# Fitting a nanobody to a phospholipase D-like protein

A protein surface made of a helix lying beside a β-strand poses two chemical problems at once. Its nonpolar side chains need partners of matching shape, while its exposed backbone needs hydrogen bonds to replace those it makes with water. Here that surface belongs to a phospholipase D-like domain-containing protein from Alphaproteobacteria, and the binder is a nanobody. All structures are modeled, so every effect on binding is a prediction and not a measurement.

Target sequence: MKKIAIFLRKELRVNRFSAAVRGALNSPSINNVIICSGFFQEDASYSVSRAKFNLRGRLTSSSPLNLEIFGYYHRQRSAFLRFLGNVVRINRGSPALGVSGYRIPGDKWHAKISIAKINNIPVFASIGSSNITRRAFDNVRNFNYECDVIFWDETVSEIDNIMNEIIGEEAYLFPSVIVANYDEKNPVNATPLPDRILELEREIRRKATPI

Starting nanobody: EVQLQASGGGLVQAGGSLRLSCAASGRTSSLRLMAWFRQAPGKEREFVTAIIPAFNIASYTDSVKGRFTISRDNAKNTVYLEMNSLKPEDTAVYYCATTRGFVIARFRLPSGYAYWGQGTQVTVSS

The predicted pose of the binder on its target:
Amino acid sequence: MKKIAIFLRKELRVNRFSAAVRGALNSPSINNVIICSGFFQEDASYSVSRAKFNLRGRLTSSSPLNLEIFGYYHRQRSAFLRFLGNVVRINRGSPALGVSGYRIPGDKWHAKISIAKINNIPVFASIGSSNITRRAFDNVRNFNYECDVIFWDETVSEIDNIMNEIIGEEAYLFPSVIVANYDEKNPVNATPLPDRILELEREIRRKATPI
Amino acid sequence: EVQLQASGGGLVQAGGSLRLSCAASGRTSSLRLMAWFRQAPGKEREFVTAIIPAFNIASYTDSVKGRFTISRDNAKNTVYLEMNSLKPEDTAVYYCATTRGFVIARFRLPSGYAYWGQGTQVTVSS
Repeated sequence: MKKIAIFLRKELRVNRFSAAVRGALNSPSINNVIICSGFFQEDASYSVSRAKFNLRGRLTSSSPLNLEIFGYYHRQRSAFLRFLGNVVRINRGSPALGVSGYRIPGDKWHAKISIAKINNIPVFASIGSSNITRRAFDNVRNFNYECDVIFWDETVSEIDNIMNEIIGEEAYLFPSVIVANYDEKNPVNATPLPDRILELEREIRRKATPI
Repeated sequence: EVQLQASGGGLVQAGGSLRLSCAASGRTSSLRLMAWFRQAPGKEREFVTAIIPAFNIASYTDSVKGRFTISRDNAKNTVYLEMNSLKPEDTAVYYCATTRGFVIARFRLPSGYAYWGQGTQVTVSS
């Protein structure tokens, strides 16, 4: 796991962050996904679960998924609960889909975090500003200008192919995308990137309680 | 921290009906998955049905679909199992179970559940 991309959302029709997270969610090899956000939009005008969380096409007995949702929901509790119920409904209660809900109390966690794993090994992560909302996670005229960092394991061809497609061959012509490598020769990066992501997950879990 | 009390079992003739109750006490929540399992003599505990009471989302094993109905009364923290068209094969001890929180994983397996009630006997005579 050594690939890094920075996505600056500045264009209405281009939401590479949403495409990346949804690409990981719909990857049959991925069996655990963690999503931390302060807001999951479920209201009369927009349902993010209906728009973006239909996973039936990837869920089989041989490609199960455990989805763990961490909300910073002190002002958005009802929307968070609706999101959890709607994800179960939209996927028709599939026994191949596990859904767990957690709360992180307090207001210190502002970063929005996604982690996708194959058998407890991180192969994808996102850290950034984007909530799971229409303005941040979909395409709408009043969209938010967001910044999100994506990390992925280029040795996992399913994920690397998705990320290369999202970035595109002409990425150097679009200044809203920066691609880098995690340089392990730098003393600051002495810890392998997957281990740093696992430590971040452990920190999140220490603060979280089941709902 | 959650206690479950199953009741309503008994002896009934084939084709008859029974209603089971599972009352929860302690640190209860309508977000906890509530399930019924059953165990016939000499057999493993098997999944019958489950409900998420807060959302009224239910799932059934194939052999009871159309005959059994799970429902809830959130004010009483109670889940009901309406059993109709009972068959001798439905004879078992019925157990109710619940989770620690909103956890819908391995929900057809006993390992998906943290708290268990005492069973209630259902006997269906031919």

Numbering is sequential along each chain, rather than by an antibody scheme. At the outset, the nanobody's Leu31 (CDR1), Phe55 and Ile57 (CDR2) rest on the target helix that runs through Leu81 and Arg89. In CDR3, Phe102 and Ile104 make backbone hydrogen bonds with the target strand at Gly101 and Val99, respectively, and Phe107 lies against the target's Pro95. Each step alters the best design so far, called the working design.

## 1. V103Q/I104V in CDR3

Following V103Q/I104V, the target is predicted to be bound better than by the starting nanobody. Like the valine it replaces, Gln103 only grazes the target's Val99 and Ser100, though it also reaches Tyr102 and Pro210. Val104, a carbon smaller than isoleucine, keeps the backbone hydrogen bond with Val99, and the nanobody's Ile57 gains packing on the target's Gly85. The loop may sit more comfortably, but neither change can be credited alone. Both enter the working design.

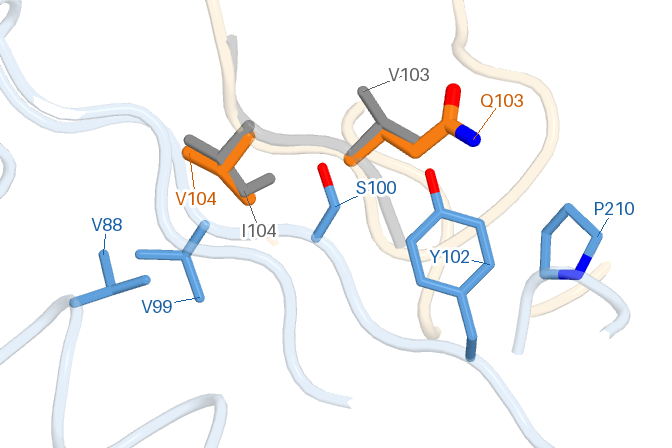
V103Q/I104V near target Val99, Ser100, Tyr102 and Pro210, with old side chains in gray, new ones in orange and target residues in blue. Each close-up shows one of several predicted models, with close polar atoms joined by dashes; only those that persist from model to model count as bonds in the text.

## 2. A105K in CDR3

The A105K mutant should bind the target more avidly than the working design. Ala105 brushes the target's Asn66 and Gly98, and lysine adds a light touch on Ser100. A long, flexible side chain with a charged tip plausibly suits these polar surroundings, but no salt bridge appears, and such faint contacts do not fully explain the gain. Lys105 is carried forward.

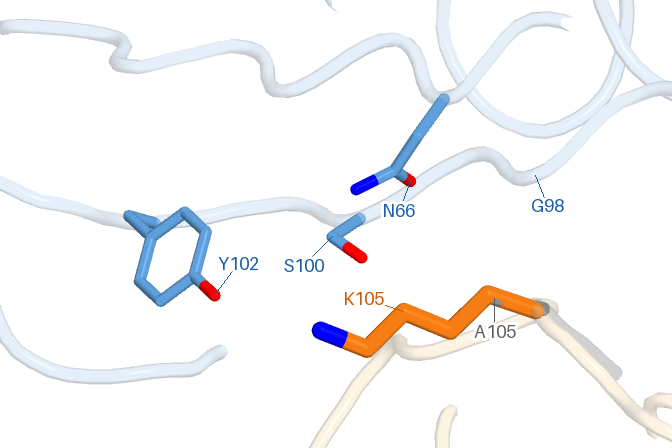
A105K beside target Asn66, Gly98, Ser100 and Tyr102.

## 3. Q103I in CDR3

If Q103I were made, binding would probably be about the same. Isoleucine skims the target's Val99, Ser100 and Pro210 as glutamine does, giving up only a marginal contact with Tyr102. Neighboring side chains in a strand point in opposite directions, so this one may face mostly toward solvent, where greater hydrophobicity earns little. The working design keeps Gln103.

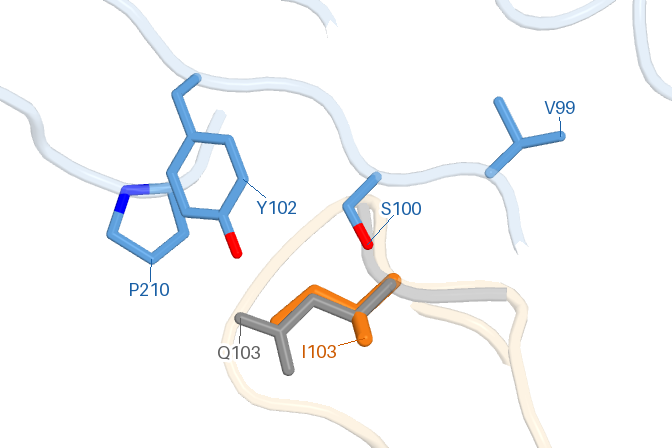
Q103I with target Val99, Ser100, Tyr102 and Pro210.

## 4. I57Q/G101Y in CDR2 and CDR3

Our model estimates that I57Q/G101Y greatly diminishes binding. In the working design, Ile57 covers the target's Gly85, Val88 and Arg89, while the nanobody's Gly101 sits lightly against Pro210 and Ile211 at the target's C-terminus. The variant cannot be placed reliably, so its contacts are unknown. Glutamine may be too polar for the helix, or tyrosine too bulky for a glycine site. Neither change is kept.

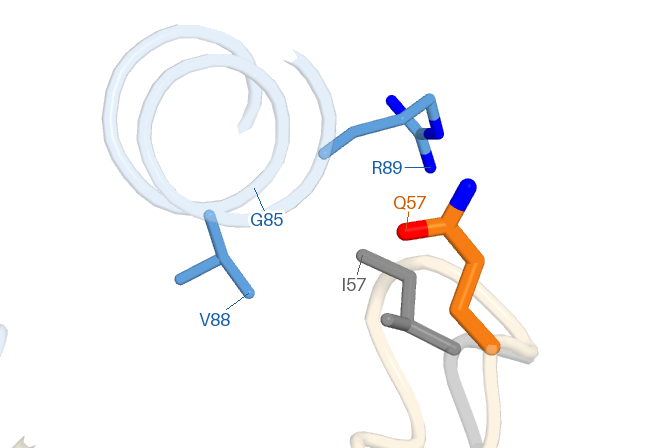
I57Q near target Gly85, Val88 and Arg89, with the variant laid onto the earlier design's pose.

## 5. L31F in CDR1

Following L31F, the target is expected to be bound about as well as before. Leu31 contacts the target's Leu81 and Ile211, whereas phenylalanine holds only Leu81. Elsewhere, the nanobody's Phe55 gains contact with Arg82, and its Phe102 trades Ile211 for Gly85. The larger residue seems to redistribute the packing without improving it, and Leu31 stays.

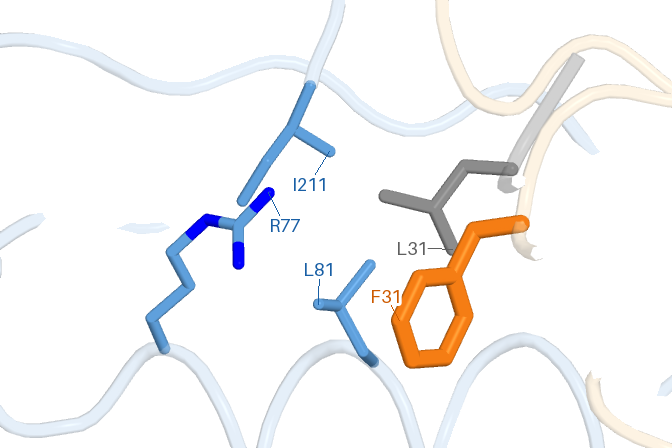
L31F among target Arg77, Leu81 and Ile211.

## 6. F102L in CDR3

The F102L mutant should bind far less avidly than the working design. Phe102 spans the target's helix (Leu84, Val88), strand (Val99, Ser100) and terminal Ile211. Leucine retains Leu84, Ile211 and the backbone hydrogen bond with the target's Gly101, but loses Val88, Val99 and Ser100. Hydrophobicity alone is apparently insufficient: bridging helix and strand seems to require the length and flat face of a ring. Phe102 is retained.

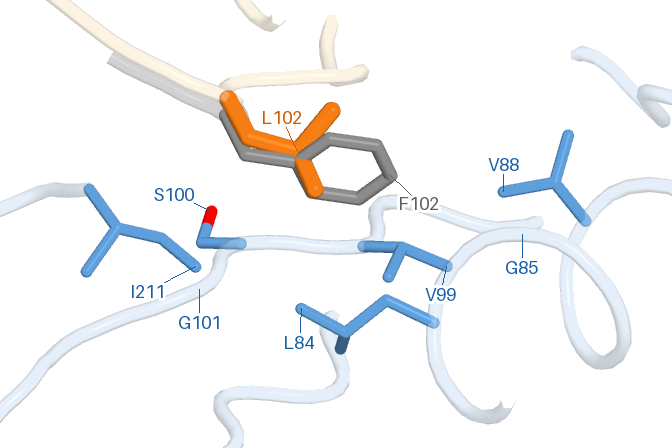
F102L amid target Leu84, Val88, Val99, Ser100, Gly101 and Ile211.

## 7. F55W in CDR2

If F55W were made, binding would probably be compromised. Phe55 lies on the target's Leu81 and Gly85, where the absence of a side chain leaves room for a ring, and its backbone hydrogen-bonds to Arg89. Tryptophan keeps the packing but not the bond. The nanobody's Ile57 also loses Gly85, and its Phe102 loses Val88, suggesting that the larger indole nudges its neighbors off the helix. The change is discarded.

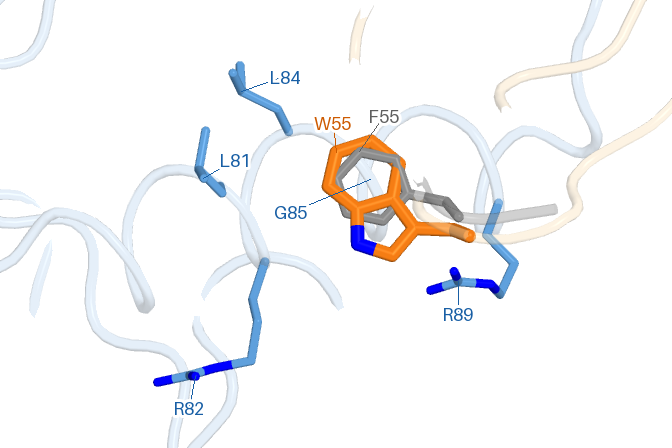
F55W against target Leu81, Gly85 and Arg89.

## 8. F55Q in CDR2

Our model estimates that F55Q sharply reduces binding. Glutamine hydrogen-bonds to the target's Arg89 and lies along it, but abandons Leu81 and Gly85. The nanobody's Ile57 loses Gly85 and Val88, its Phe102 exchanges Ile211 for Gly85, and its Lys105 settles onto Gly98. A polar bond that competes with water is probably poor compensation for uncovering a nonpolar patch. Phe55 remains.

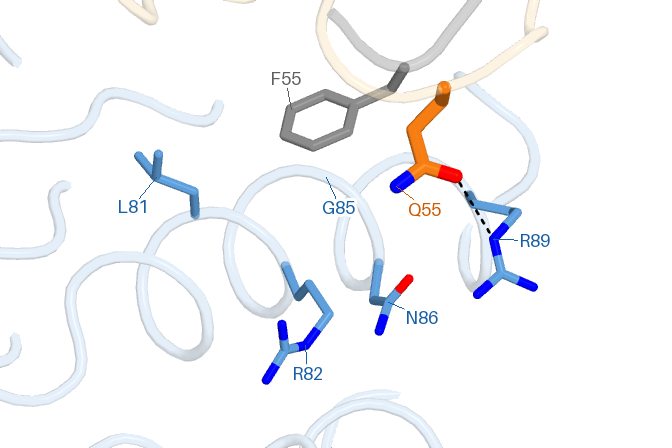
F55Q with target Leu81, Gly85, Asn86 and Arg89.

## 9. F107L/P110A in CDR3

Following F107L/P110A, the target is predicted to be bound worse than by the working design. Phe107 rests on the target's Pro95, a favorable pairing of aromatic and proline rings, while leucine merely grazes Gly93. Position 110 makes no lasting target contact with either side chain. The lost ring contact is a plausible cause, but removing the proline could also loosen CDR3. Both changes are dropped.

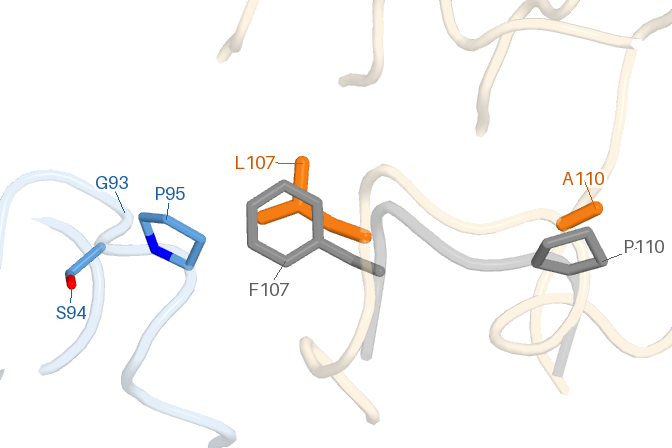
F107L/P110A with the target loop of Gly93, Ser94 and Pro95.

## 10. F55N/G101N in CDR2 and CDR3

The F55N/G101N mutant should bind much less avidly than the working design. No trustworthy arrangement of the complex emerges, so the new contacts cannot be read. Asparagine is short and polar, an unlikely substitute for the ring covering the target's Leu81 and Gly85. The other change adds a side chain near the target's Pro210 and Ile211, and its share of the effect is unknown. Neither is adopted.

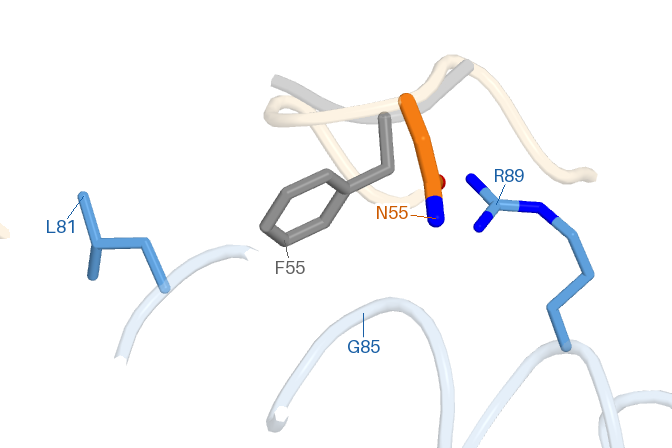
F55N near target Leu81, Gly85 and Arg89, with the variant superimposed on the earlier design's pose.

## 11. F102I in CDR3

If F102I were made, binding would probably be severely compromised. Where phenylalanine reaches from the target's Leu84 and Val88 across to Val99, Ser100 and Ile211, the isoleucine variant has no dependable docked position. Isoleucine branches close to the backbone and, like leucine, lacks the ring's reach, which supports the inference from step 6. The working design is unchanged.

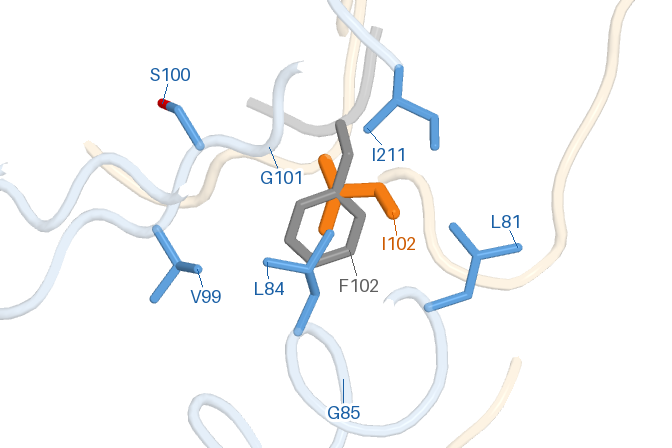
F102I with target Leu84, Val99, Ser100, Gly101 and Ile211.

## 12. V104T in CDR3

Our model estimates that V104T boosts binding. Threonine has nearly the shape of valine, with a hydroxyl in place of one methyl. It preserves the backbone pairing with the target's Val99 and adds side-chain hydrogen bonds to the backbone of Leu97 and Val99. The nanobody's Gln103 and Lys105 now pack on Ser100 and Asn66, respectively, although its Phe102 loses Val88. The hydroxyl probably helps by satisfying polar groups along the strand without adding bulk. Thr104 joins the working design.

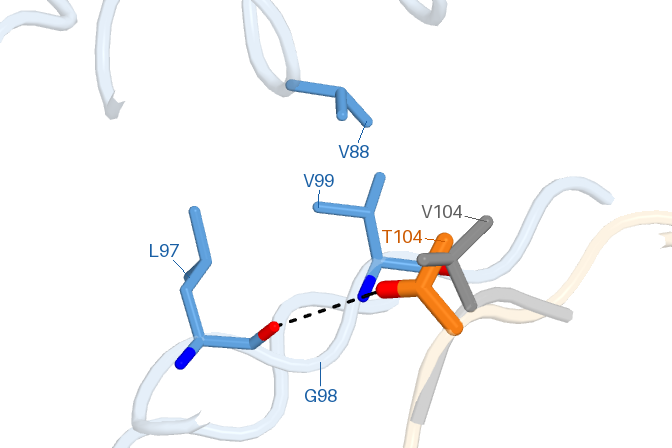
V104T alongside target Val88, Leu97, Gly98 and Val99.

## 13. F55Y/I57N in CDR2

Following F55Y/I57N, the target is expected to be bound far worse than by the working design. Phe55, which now covers the target's Leu81, Leu84 and Gly85, gives way to a tyrosine displaced toward Val88, Arg89 and Gly93 and hydrogen-bonded to the backbone of Arg92. Asn57 keeps none of isoleucine's hold on the helix. The nanobody's Phe102 regains Val88 but loses Ser100 and Ile211. CDR2 appears to slide along the helix, and either change could be responsible. Both are set aside.

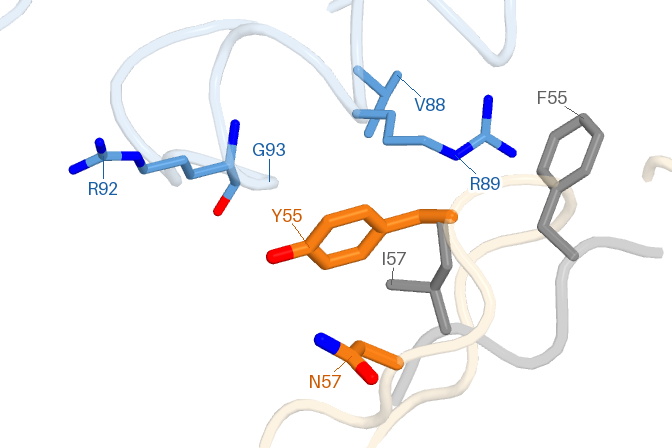
F55Y/I57N near target Val88, Arg89, Arg92 and Gly93, with the earlier binder laid onto the new pose.

## 14. F55L in CDR2

The F55L mutant should bind the target far less avidly than the working design. Leucine keeps the backbone hydrogen bond to the target's Arg89 but no longer packs on Leu81, Leu84 or Gly85. The nanobody's Ile52 also loses its contact with Val88, and Thr104 its bond to Leu97. Together with the tryptophan and glutamine variants, this suggests that the site wants a flat, nonpolar group of phenylalanine's size. Phe55 stays.

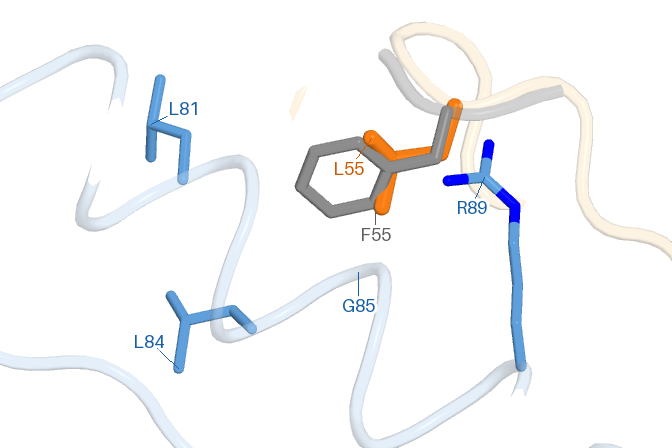
F55L facing target Leu81, Leu84, Gly85 and Arg89.

## 15. F102Y in CDR3

If F102Y were made, binding would probably be essentially untouched. Tyrosine preserves the packing on the target's Leu84, Val99 and Ile211 and the backbone pairing with its Gly101. It loses Ser100 but hydrogen-bonds to the backbone of Leu84. The ring seems to be what matters, with the new bond perhaps just repaying the cost of burying a hydroxyl. The working design keeps Phe102.

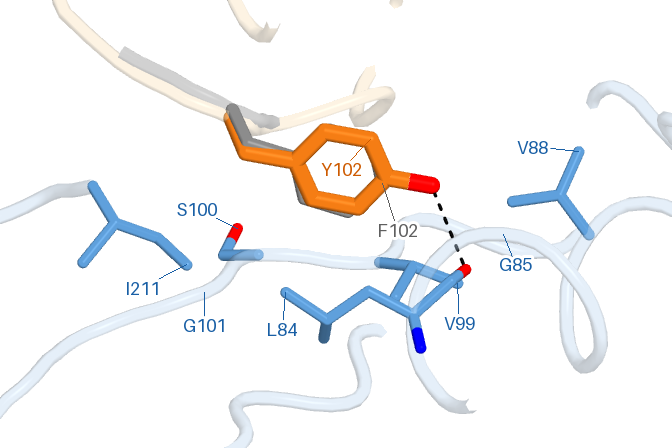
F102Y with target Leu84, Val99, Ser100, Gly101 and Ile211.

## The resulting design

The best design is the one reached in step 12, which differs from the start by V103Q/I104T/A105K. It is predicted to bind far better than the starting nanobody, and its interface is modeled with confidence.

Final sequence: EVQLQASGGGLVQAGGSLRLSCAASGRTSSLRLMAWFRQAPGKEREFVTAIIPAFNIASYTDSVKGRFTISRDNAKNTVYLEMNSLKPEDTAVYYCATTRGFQTKRFRLPSGYAYWGQGTQVTVSS

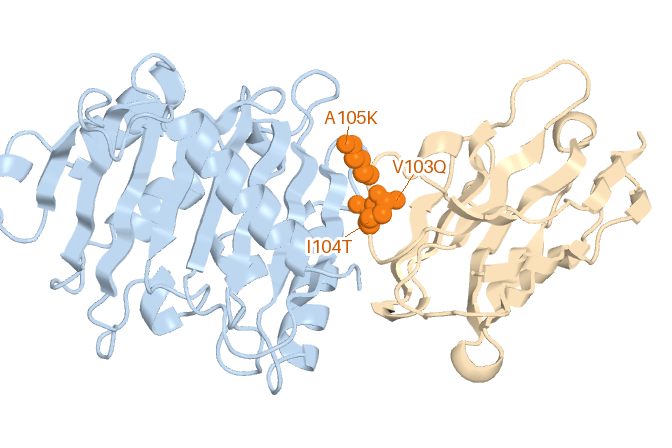
The whole final complex, with the target in pale blue, the nanobody in pale orange and the side chains that differ from the start as orange spheres.

## What this target wants

The predictions favor two aromatic anchors on the binder. Position 55 does best with phenylalanine, lying over the target's Leu81, Leu84 and Gly85. Position 102 accepts phenylalanine or tyrosine, bridging helix and strand. Along that strand, the favored binder pairs its backbone with the target's Val99 and Gly101 and adds a small hydroxyl side chain, Thr104. Lysine is preferred to alanine at 105, while 103 tolerates glutamine or isoleucine, and 31 leucine or phenylalanine.

The binder's Ile57, Gly101, Phe107 and Pro110 are worth keeping, although each is altered only alongside another change. The predictions argue against aliphatic replacements for either anchor, against a larger ring at 55, and against trading nonpolar coverage of the helix for a hydrogen bond.